Client: A phenylalanine sits in a loop near the tail of my target, the bacterial molybdopterin synthase sulfur carrier subunit. How does my 94-residue minibinder meet it?

The target is: MIVIKYFASLKAIADKDEETVDIEKPITMDQLSDIISKSTPSMGEILREKKVMISVNQEMASAETIIRDGDEVAFLPPFSGGTK

The starting binder is: SLREERARRAQEYLKSVAVNIYVNARAGRVEGYDAEKFREMASFLSLDSLEKIRDFYESTLALILADVPESNFPGVLEVHNTFMDIIEAAIAAH

Predicted complex (target, then binder):
Amino acid sequence: MIVIKYFASLKAIADKDEETVDIEKPITMDQLSDIISKSTPSMGEILREKKVMISVNQEMASAETIIRDGDEVAFLPPFSGGTK
Amino acid sequence: SLREERARRAQEYLKSVAVNIYVNARAGRVEGYDAEKFREMASFLSLDSLEKIRDFYESTLALILADVPESNFPGVLEVHNTFMDIIEAAIAAH
């Protein structure tokens, strides 16, 4: 299983600090987003709109990132606070 | 150009370290950083980009201190100051 950790304002949006997800095989970032959108619907639009930074095992995720059993996934709000 | 791409990748890397400082601060982790690689990547940035990275680190620290337990503050400040010293040294080299 993998651990999903919510940071900053995302804790209030998700109404949880973290959750676990069981996976039977490695999954893509899109597959993870689908799973989270079902289990935590309030995160669905944020994930679809890419309004989140994602870290996997202390490395920034990319479109090519594969998530495996035992991984730690962090969701953080964007840090570009200068956006008007 | 190859120089512009290298600088872009270096900037992304430096920002990613700030994110990792946040994630580790919540967990109370203070290790797992590569200061030599950080220094090398910082050397690829222009002065303007380095100054923006410095601002990013200061803003990120403020978010961390608002969100993590106070018992974790000494550890996160030590890590932050280590990388801020590298950023300031890179700025001073310009």

Consultant: That is target Phe79, which lies against the binder's first and third helices. The first helix also covers target Phe7, Ala74 and Leu76. All structures and binding effects here are computed, so experiments might show something different.

Client: The first variant combines Tyr22Gln, Val23Met and Phe56Val. Binder Tyr22 touches target Phe7, Leu76 and Phe79, Val23 covers Phe7, Ala74 and Leu76, and Phe56 meets Phe79.

Consultant: Predicted affinity is much lower, with no reliable bound arrangement. Losing two aromatic rings may strip the cover from this hydrophobic surface, though no replacement is isolated.

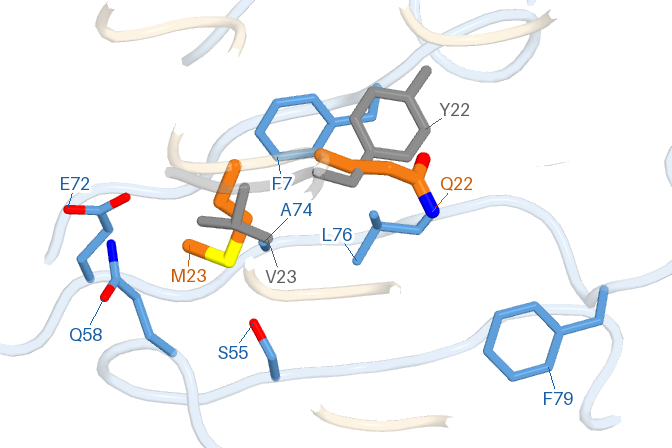
Val23Met and Tyr22Gln near target Phe7, Leu76 and Phe79, with old side chains gray, new ones orange and target residues blue. Dashes in these pictures mark polar contacts in a single prediction; the text goes by what most predictions agree on, which may be fewer bonds.

Client: What about Arg29Ser? This binder loop arginine lies against target Gln58 and forms a salt bridge with Glu72.

Consultant: It is predicted to impair binding severely. Ser29 makes no lasting contact, and binder Val19 loses target Met53, although Asn24 gains a hydrogen bond to target Gln58. Short, neutral serine probably cannot make up for the charge pair.

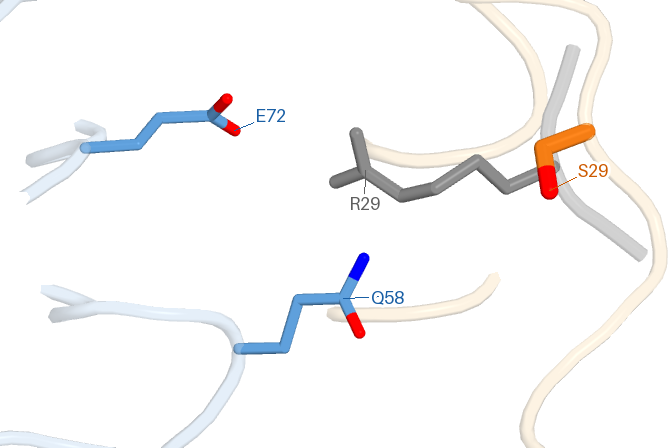
Arg29Ser beside target Gln58 and Glu72.

Client: Next come Ser16Leu, Thr60Ile and Leu63Trp. Binder Ser16, in the first helix, touches target Met60; the other two, in the third, touch Phe79.

Consultant: This is predicted to improve binding and becomes the running best. The binder shifts: Leu16 meets target Glu59 and Met60, Trp63 reaches Ala8 and Ser9, and Ile60 has no steady partner. Binder Val19 and Tyr22 lose some packing. The larger side chains may compensate by covering more surface, but the credit stays with the group.

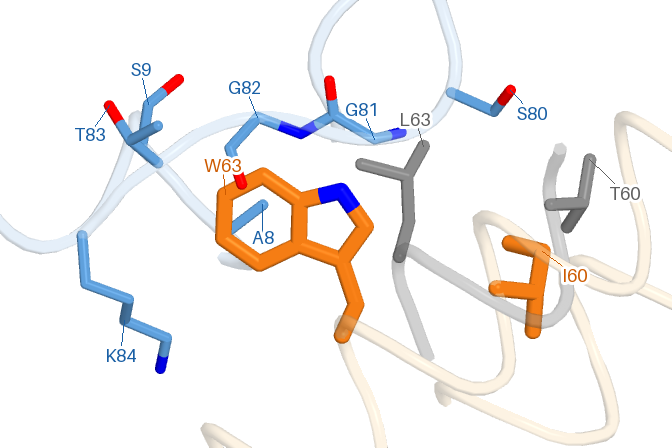
Leu63Trp and Thr60Ile with target Ala8, Ser9 and Ser80.

Client: On that background, what does Phe56His do? Binder Phe56 now lacks a consistent target contact.

Consultant: The predicted effect is positive, so His56 joins those three replacements in the running best. It rests against target Phe79, and binder Val19 regains target Met53. A smaller, more polar ring may fit this edge of the shifted interface better.

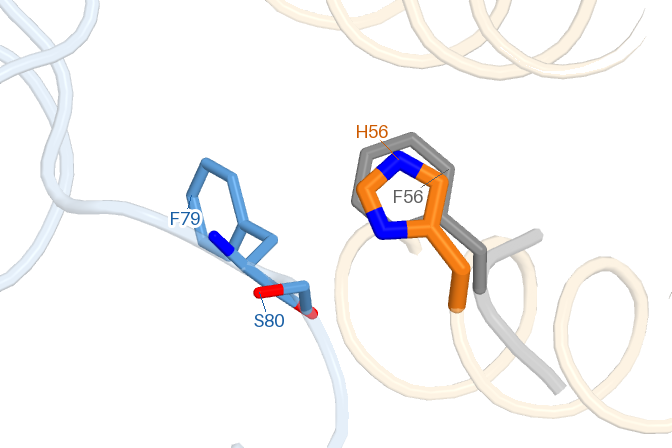
Phe56His near target Phe79 and Ser80.

Client: Consider Asn20Gly, Trp63Asp and Asp67Glu. Binder Asn20 hydrogen-bonds to the backbone of target Gln58, Trp63 now touches Ala8, Ser9 and Phe79, and Asp67 forms a salt bridge with Lys11.

Consultant: Together they are computed to be highly unfavorable, and no dependable complex emerges. Glutamate keeps the charge, so the missing amide and large ring are plausible causes, though their effects cannot be separated.

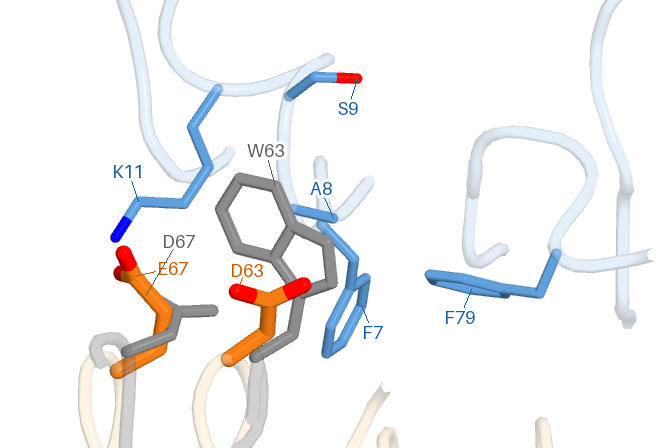
Asp67Glu and Trp63Asp overlaid on the earlier pose, near target Ala8, Lys11 and Phe79.

Client: And Trp63Asp with Phe73His and Asp85Pro? Binder Trp63 has those same partners, while the other two, in the fourth helix, have no regular target contact.

Consultant: Predicted affinity is lower. Asp63 keeps only target Ala8, suggesting a cost from lost packing. Proline could also disturb the fourth helix.

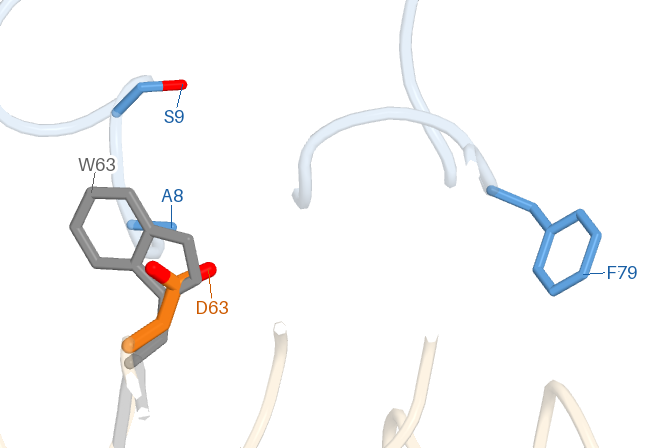
Trp63Asp with target Ala8, Ser9 and Phe79.

Client: How do Leu16Tyr, Val23Ile and Asp67Ile fare? Binder Leu16 touches target Glu59 and Met60, Val23 sits on the Phe7 patch, and Asp67 pairs with Lys11.

Consultant: They are predicted to be very harmful, leaving the binder's placement uncertain. Isoleucine cannot form the salt bridge, which may explain it, but the bulkier tyrosine could contribute.

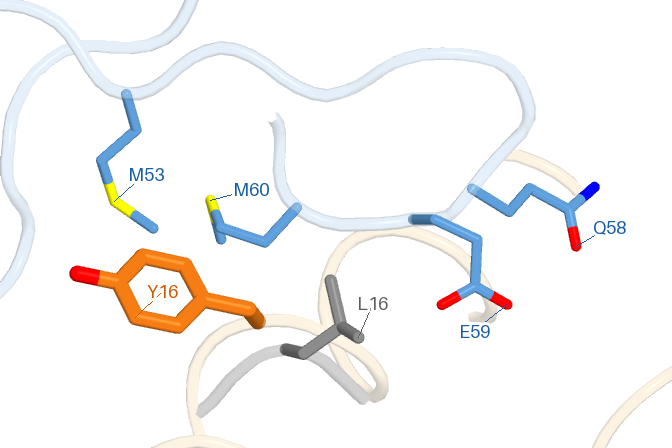
Leu16Tyr overlaid on the earlier pose, near target Glu59 and Met60.

Client: What about Asn24Thr alone? Binder Asn24, in the first helix, hydrogen-bonds to target Gln58.

Consultant: The predicted effect is strongly negative, with no trustworthy docking. Threonine is polar too, but it is shorter and branches near the backbone, so it may miss Gln58 or sit poorly in the helix.

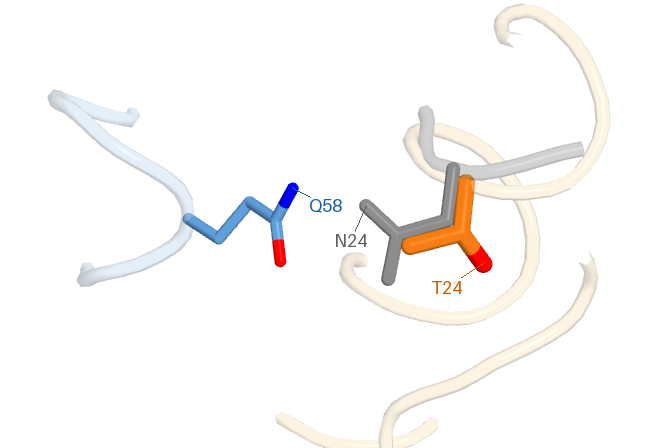
Asn24Thr beside target Gln58.

Client: Take His56Tyr, Ser59Ile and Trp63Asp. Binder His56 touches target Phe79, Ser59 grazes Phe79, Thr83 and Lys84, and Trp63 spans Ala8, Ser9 and Phe79.

Consultant: Predicted affinity is far lower than for the running best. Tyr56 still meets target Phe79, but Ile59 only brushes Phe79 and Ser80, and Asp63 scarcely reaches Ala8 and Phe79. Losing the tryptophan's broad face is probably part of the cost.

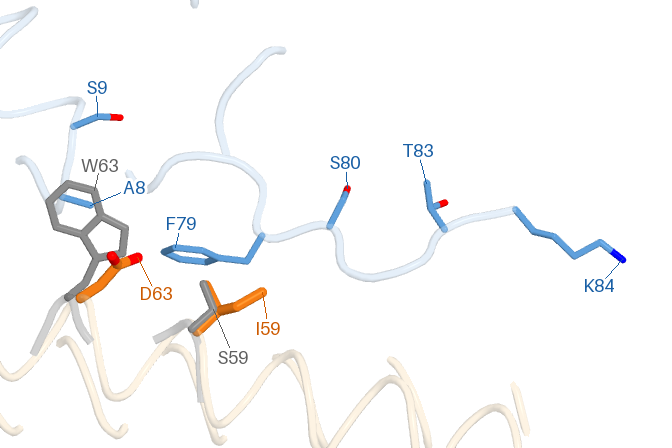
Trp63Asp and Ser59Ile with target Ala8, Phe79 and Ser80.

Client: What does Asp67Met do? Binder Asp67 lies against target Lys11 and pairs with its charge.

Consultant: It is computed to be very unfavorable, and the binder finds no convincing position. Methionine offers packing but no negative charge, which suggests that the salt bridge matters.

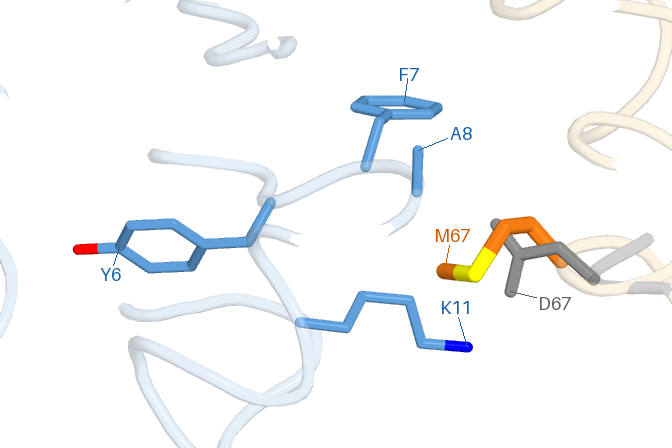
Asp67Met overlaid on the earlier pose, near target Ala8 and Lys11.

Client: And Val23Ile by itself, where the binder's valine covers target Phe7, Ala74 and Leu76?

Consultant: It is predicted to be harmless, with no clear gain, so valine stays. Ile23 keeps Phe7 and Ala74 but loses Leu76, while binder Val19 picks up target Phe79. An extra carbon seems tolerable, which points toward Leu16Tyr or Asp67Ile in the earlier combination.

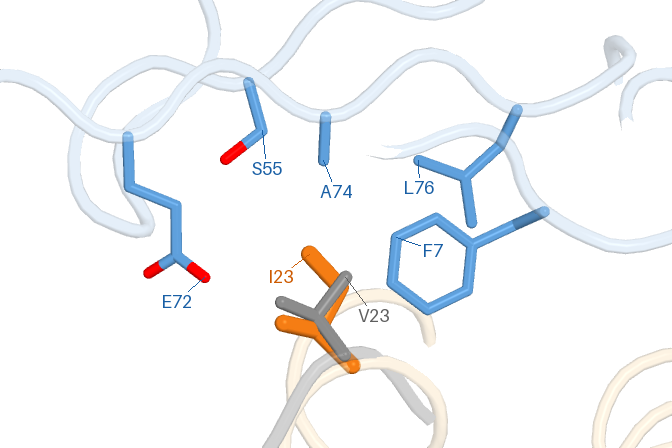
Val23Ile with target Phe7, Ala74 and Leu76.

Client: How about Ser59His? Binder Ser59 makes glancing contact with target Phe79, Thr83 and Lys84.

Consultant: Predicted affinity is about the same, and the running best stands. His59 just skims Lys84, and binder Tyr22 loses its packing against target Ala8. Position 59 appears peripheral.

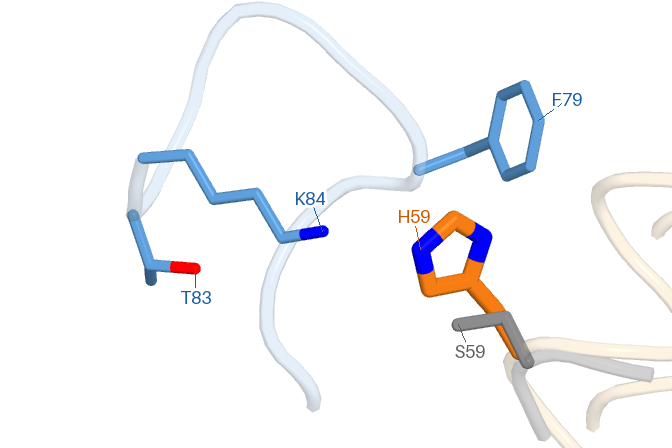
Ser59His near target Phe79, Thr83 and Lys84.

Client: Another variant has Leu16Gln, Asn20Glu and Val23Met. Binder Leu16 meets target Glu59 and Met60, Asn20 bonds to the Gln58 backbone, and Val23 covers the Phe7 patch.

Consultant: This is predicted to impair binding greatly, without a credible bound structure. Glutamate cannot donate a hydrogen bond as asparagine can, glutamine is less hydrophobic than leucine, and methionine may crowd the patch. Any of these could contribute.

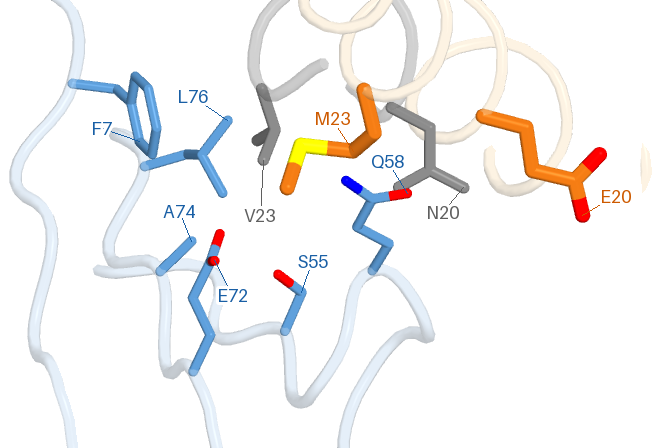
Val23Met and Asn20Glu with target Phe7, Gln58 and Leu76.

Client: What happens with Trp63Gly, at the binder residue spanning target Ala8, Ser9 and Phe79?

Consultant: The predicted effect is sharply negative, and the complex is unresolved. This replacement isolates position 63. Glycine removes a ring that links two target loops and may also loosen the binder's helix.

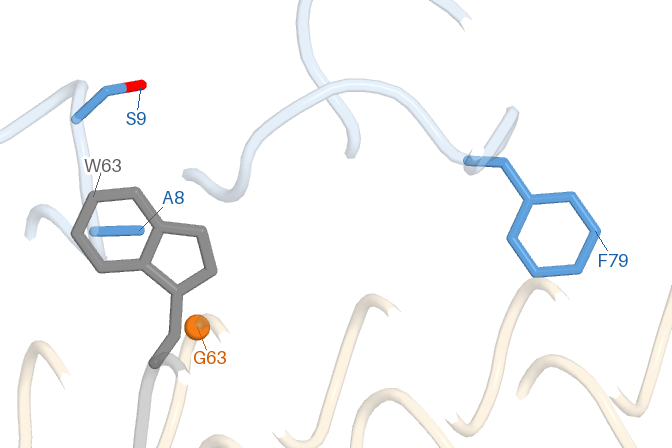
Trp63Gly with target Ala8, Ser9 and Phe79.

Client: And His56Arg, where the binder's histidine leans on target Phe79?

Consultant: It is computed to be roughly neutral, so histidine remains. Arg56 also lies against Phe79, perhaps using its long chain and flat end in place of a ring. Binder Asp67 loses some packing, while Arg26 and Arg29 no longer sit close to target lysines.

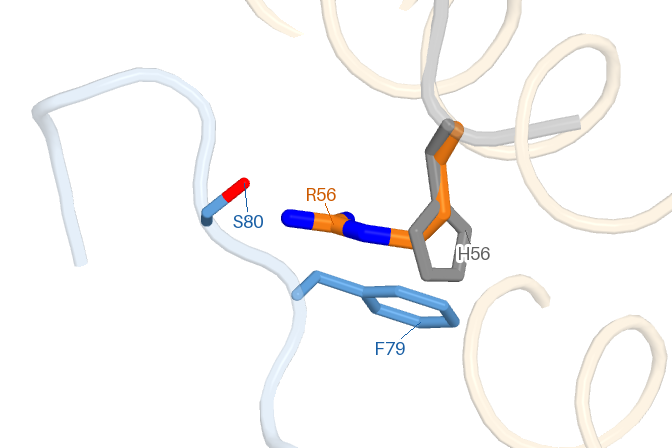
His56Arg near target Phe79 and Ser80.

Client: What of His56Trp, Ser59Glu and Trp63Asp? Binder His56 and Trp63 share target Phe79, Trp63 also covers Ala8 and Ser9, and Ser59 brushes the target's tail.

Consultant: The set is predicted to be very harmful. Trp56 reaches target Met53 and Phe79, but binder Val19 loses Met53. Glu59 grazes target Ser80 and Lys84, and Asp63 retains only Ala8. A tryptophan at 56 apparently cannot stand in for the one at 63 in this combination.

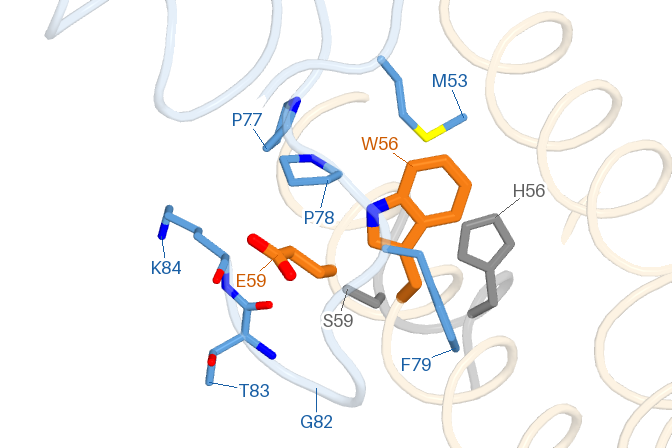
His56Trp and Ser59Glu with target Met53, Phe79 and Lys84.

Client: What about Ile60Glu? In the running best, binder Ile60 rests against target Phe79.

Consultant: Predicted affinity is much lower, with no well-defined binding geometry. Pressing a carboxylate against a nonpolar ring probably costs it water without supplying a partner.

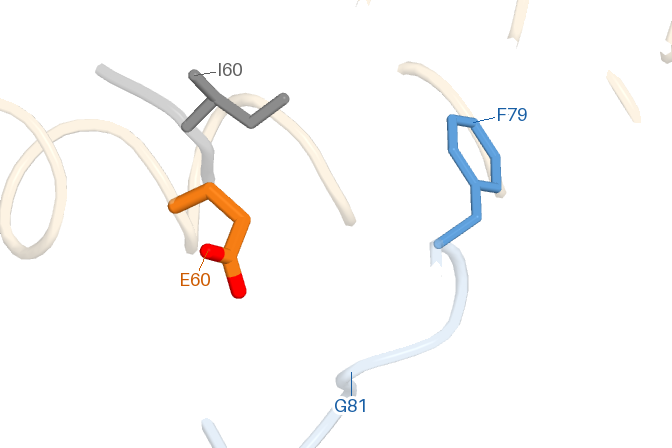
Ile60Glu beside target Phe79 and Gly81.

Client: Consider Tyr22Leu, Val23Asn and Trp63Leu. Binder Tyr22 touches target Phe7, Ala8, Leu76 and Phe79 and hydrogen-bonds to the Ala8 backbone. Val23 covers the Phe7 patch, and Trp63 meets Ala8, Ser9 and Phe79.

Consultant: They are computed to be strongly unfavorable, and no reliable placement appears. The leucines offer less surface and no side-chain hydrogen bond, while asparagine puts a polar group on a hydrophobic patch. The cause may well be shared.

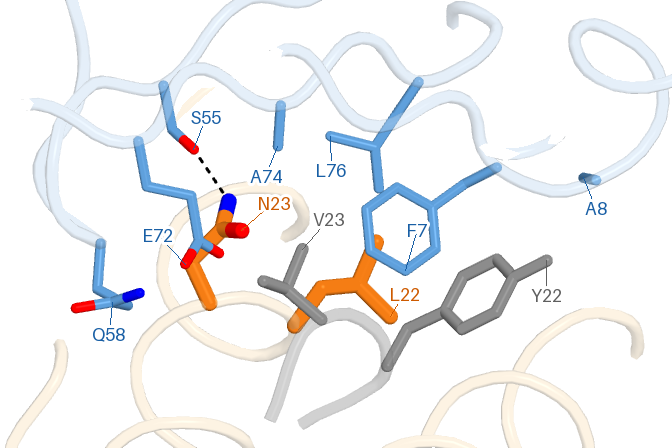
Val23Asn and Tyr22Leu with target Phe7, Ala8, Leu76 and Phe79.

Client: Which design comes out best overall?

Consultant: The one carrying Ser16Leu, Phe56His, Thr60Ile and Leu63Trp. Its predicted affinity is higher than the starting binder's, and its interface is modelled with confidence.

Its sequence is: SLREERARRAQEYLKLVAVNIYVNARAGRVEGYDAEKFREMASFLSLDSLEKIRDHYESILAWILADVPESNFPGVLEVHNTFMDIIEAAIAAH

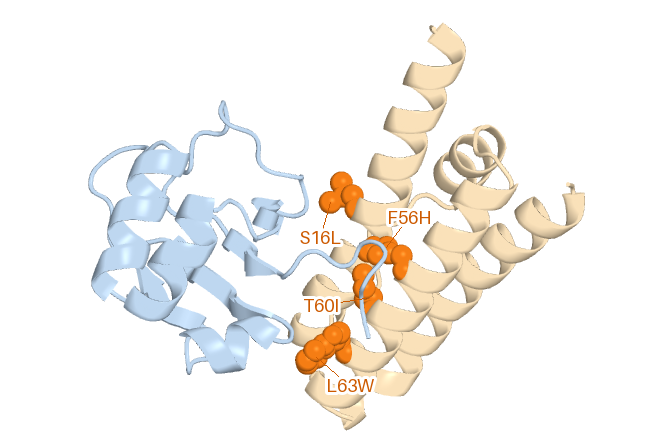
The whole final complex, with the target pale blue, the binder pale orange and side chains that differ from the start as orange spheres.

Client: So what does this target want from a binder?

Consultant: The predictions favor a hydrophobic center with specific polar partners around it. On the binder's first helix, that means compact nonpolar residues at 19 and 23, with valine or isoleucine serving at 23, and Tyr22 over target Phe7, Leu76 and Phe79. Leu16 extends the cover to target Met60, although its benefit is never isolated.

On the third helix, they favor a broad aromatic ring at 63 and an uncharged residue such as isoleucine at 60. Histidine or arginine at 56 can flank target Phe79, while 59 accepts serine or histidine.

Around that center, they favor binder Asn20 and Asn24 hydrogen-bonding to target Gln58, Arg29 pairing with target Glu72, and Asp67 pairing with target Lys11. Binder Arg26 bonds to the target backbone at Tyr6 and Asp17, but no variant tests it.

The changes to avoid, going by the predicted effects of single replacements, are removing either salt bridge, swapping Asn24 for threonine, stripping the ring from 63, and placing a negative charge at 60 beside target Phe79.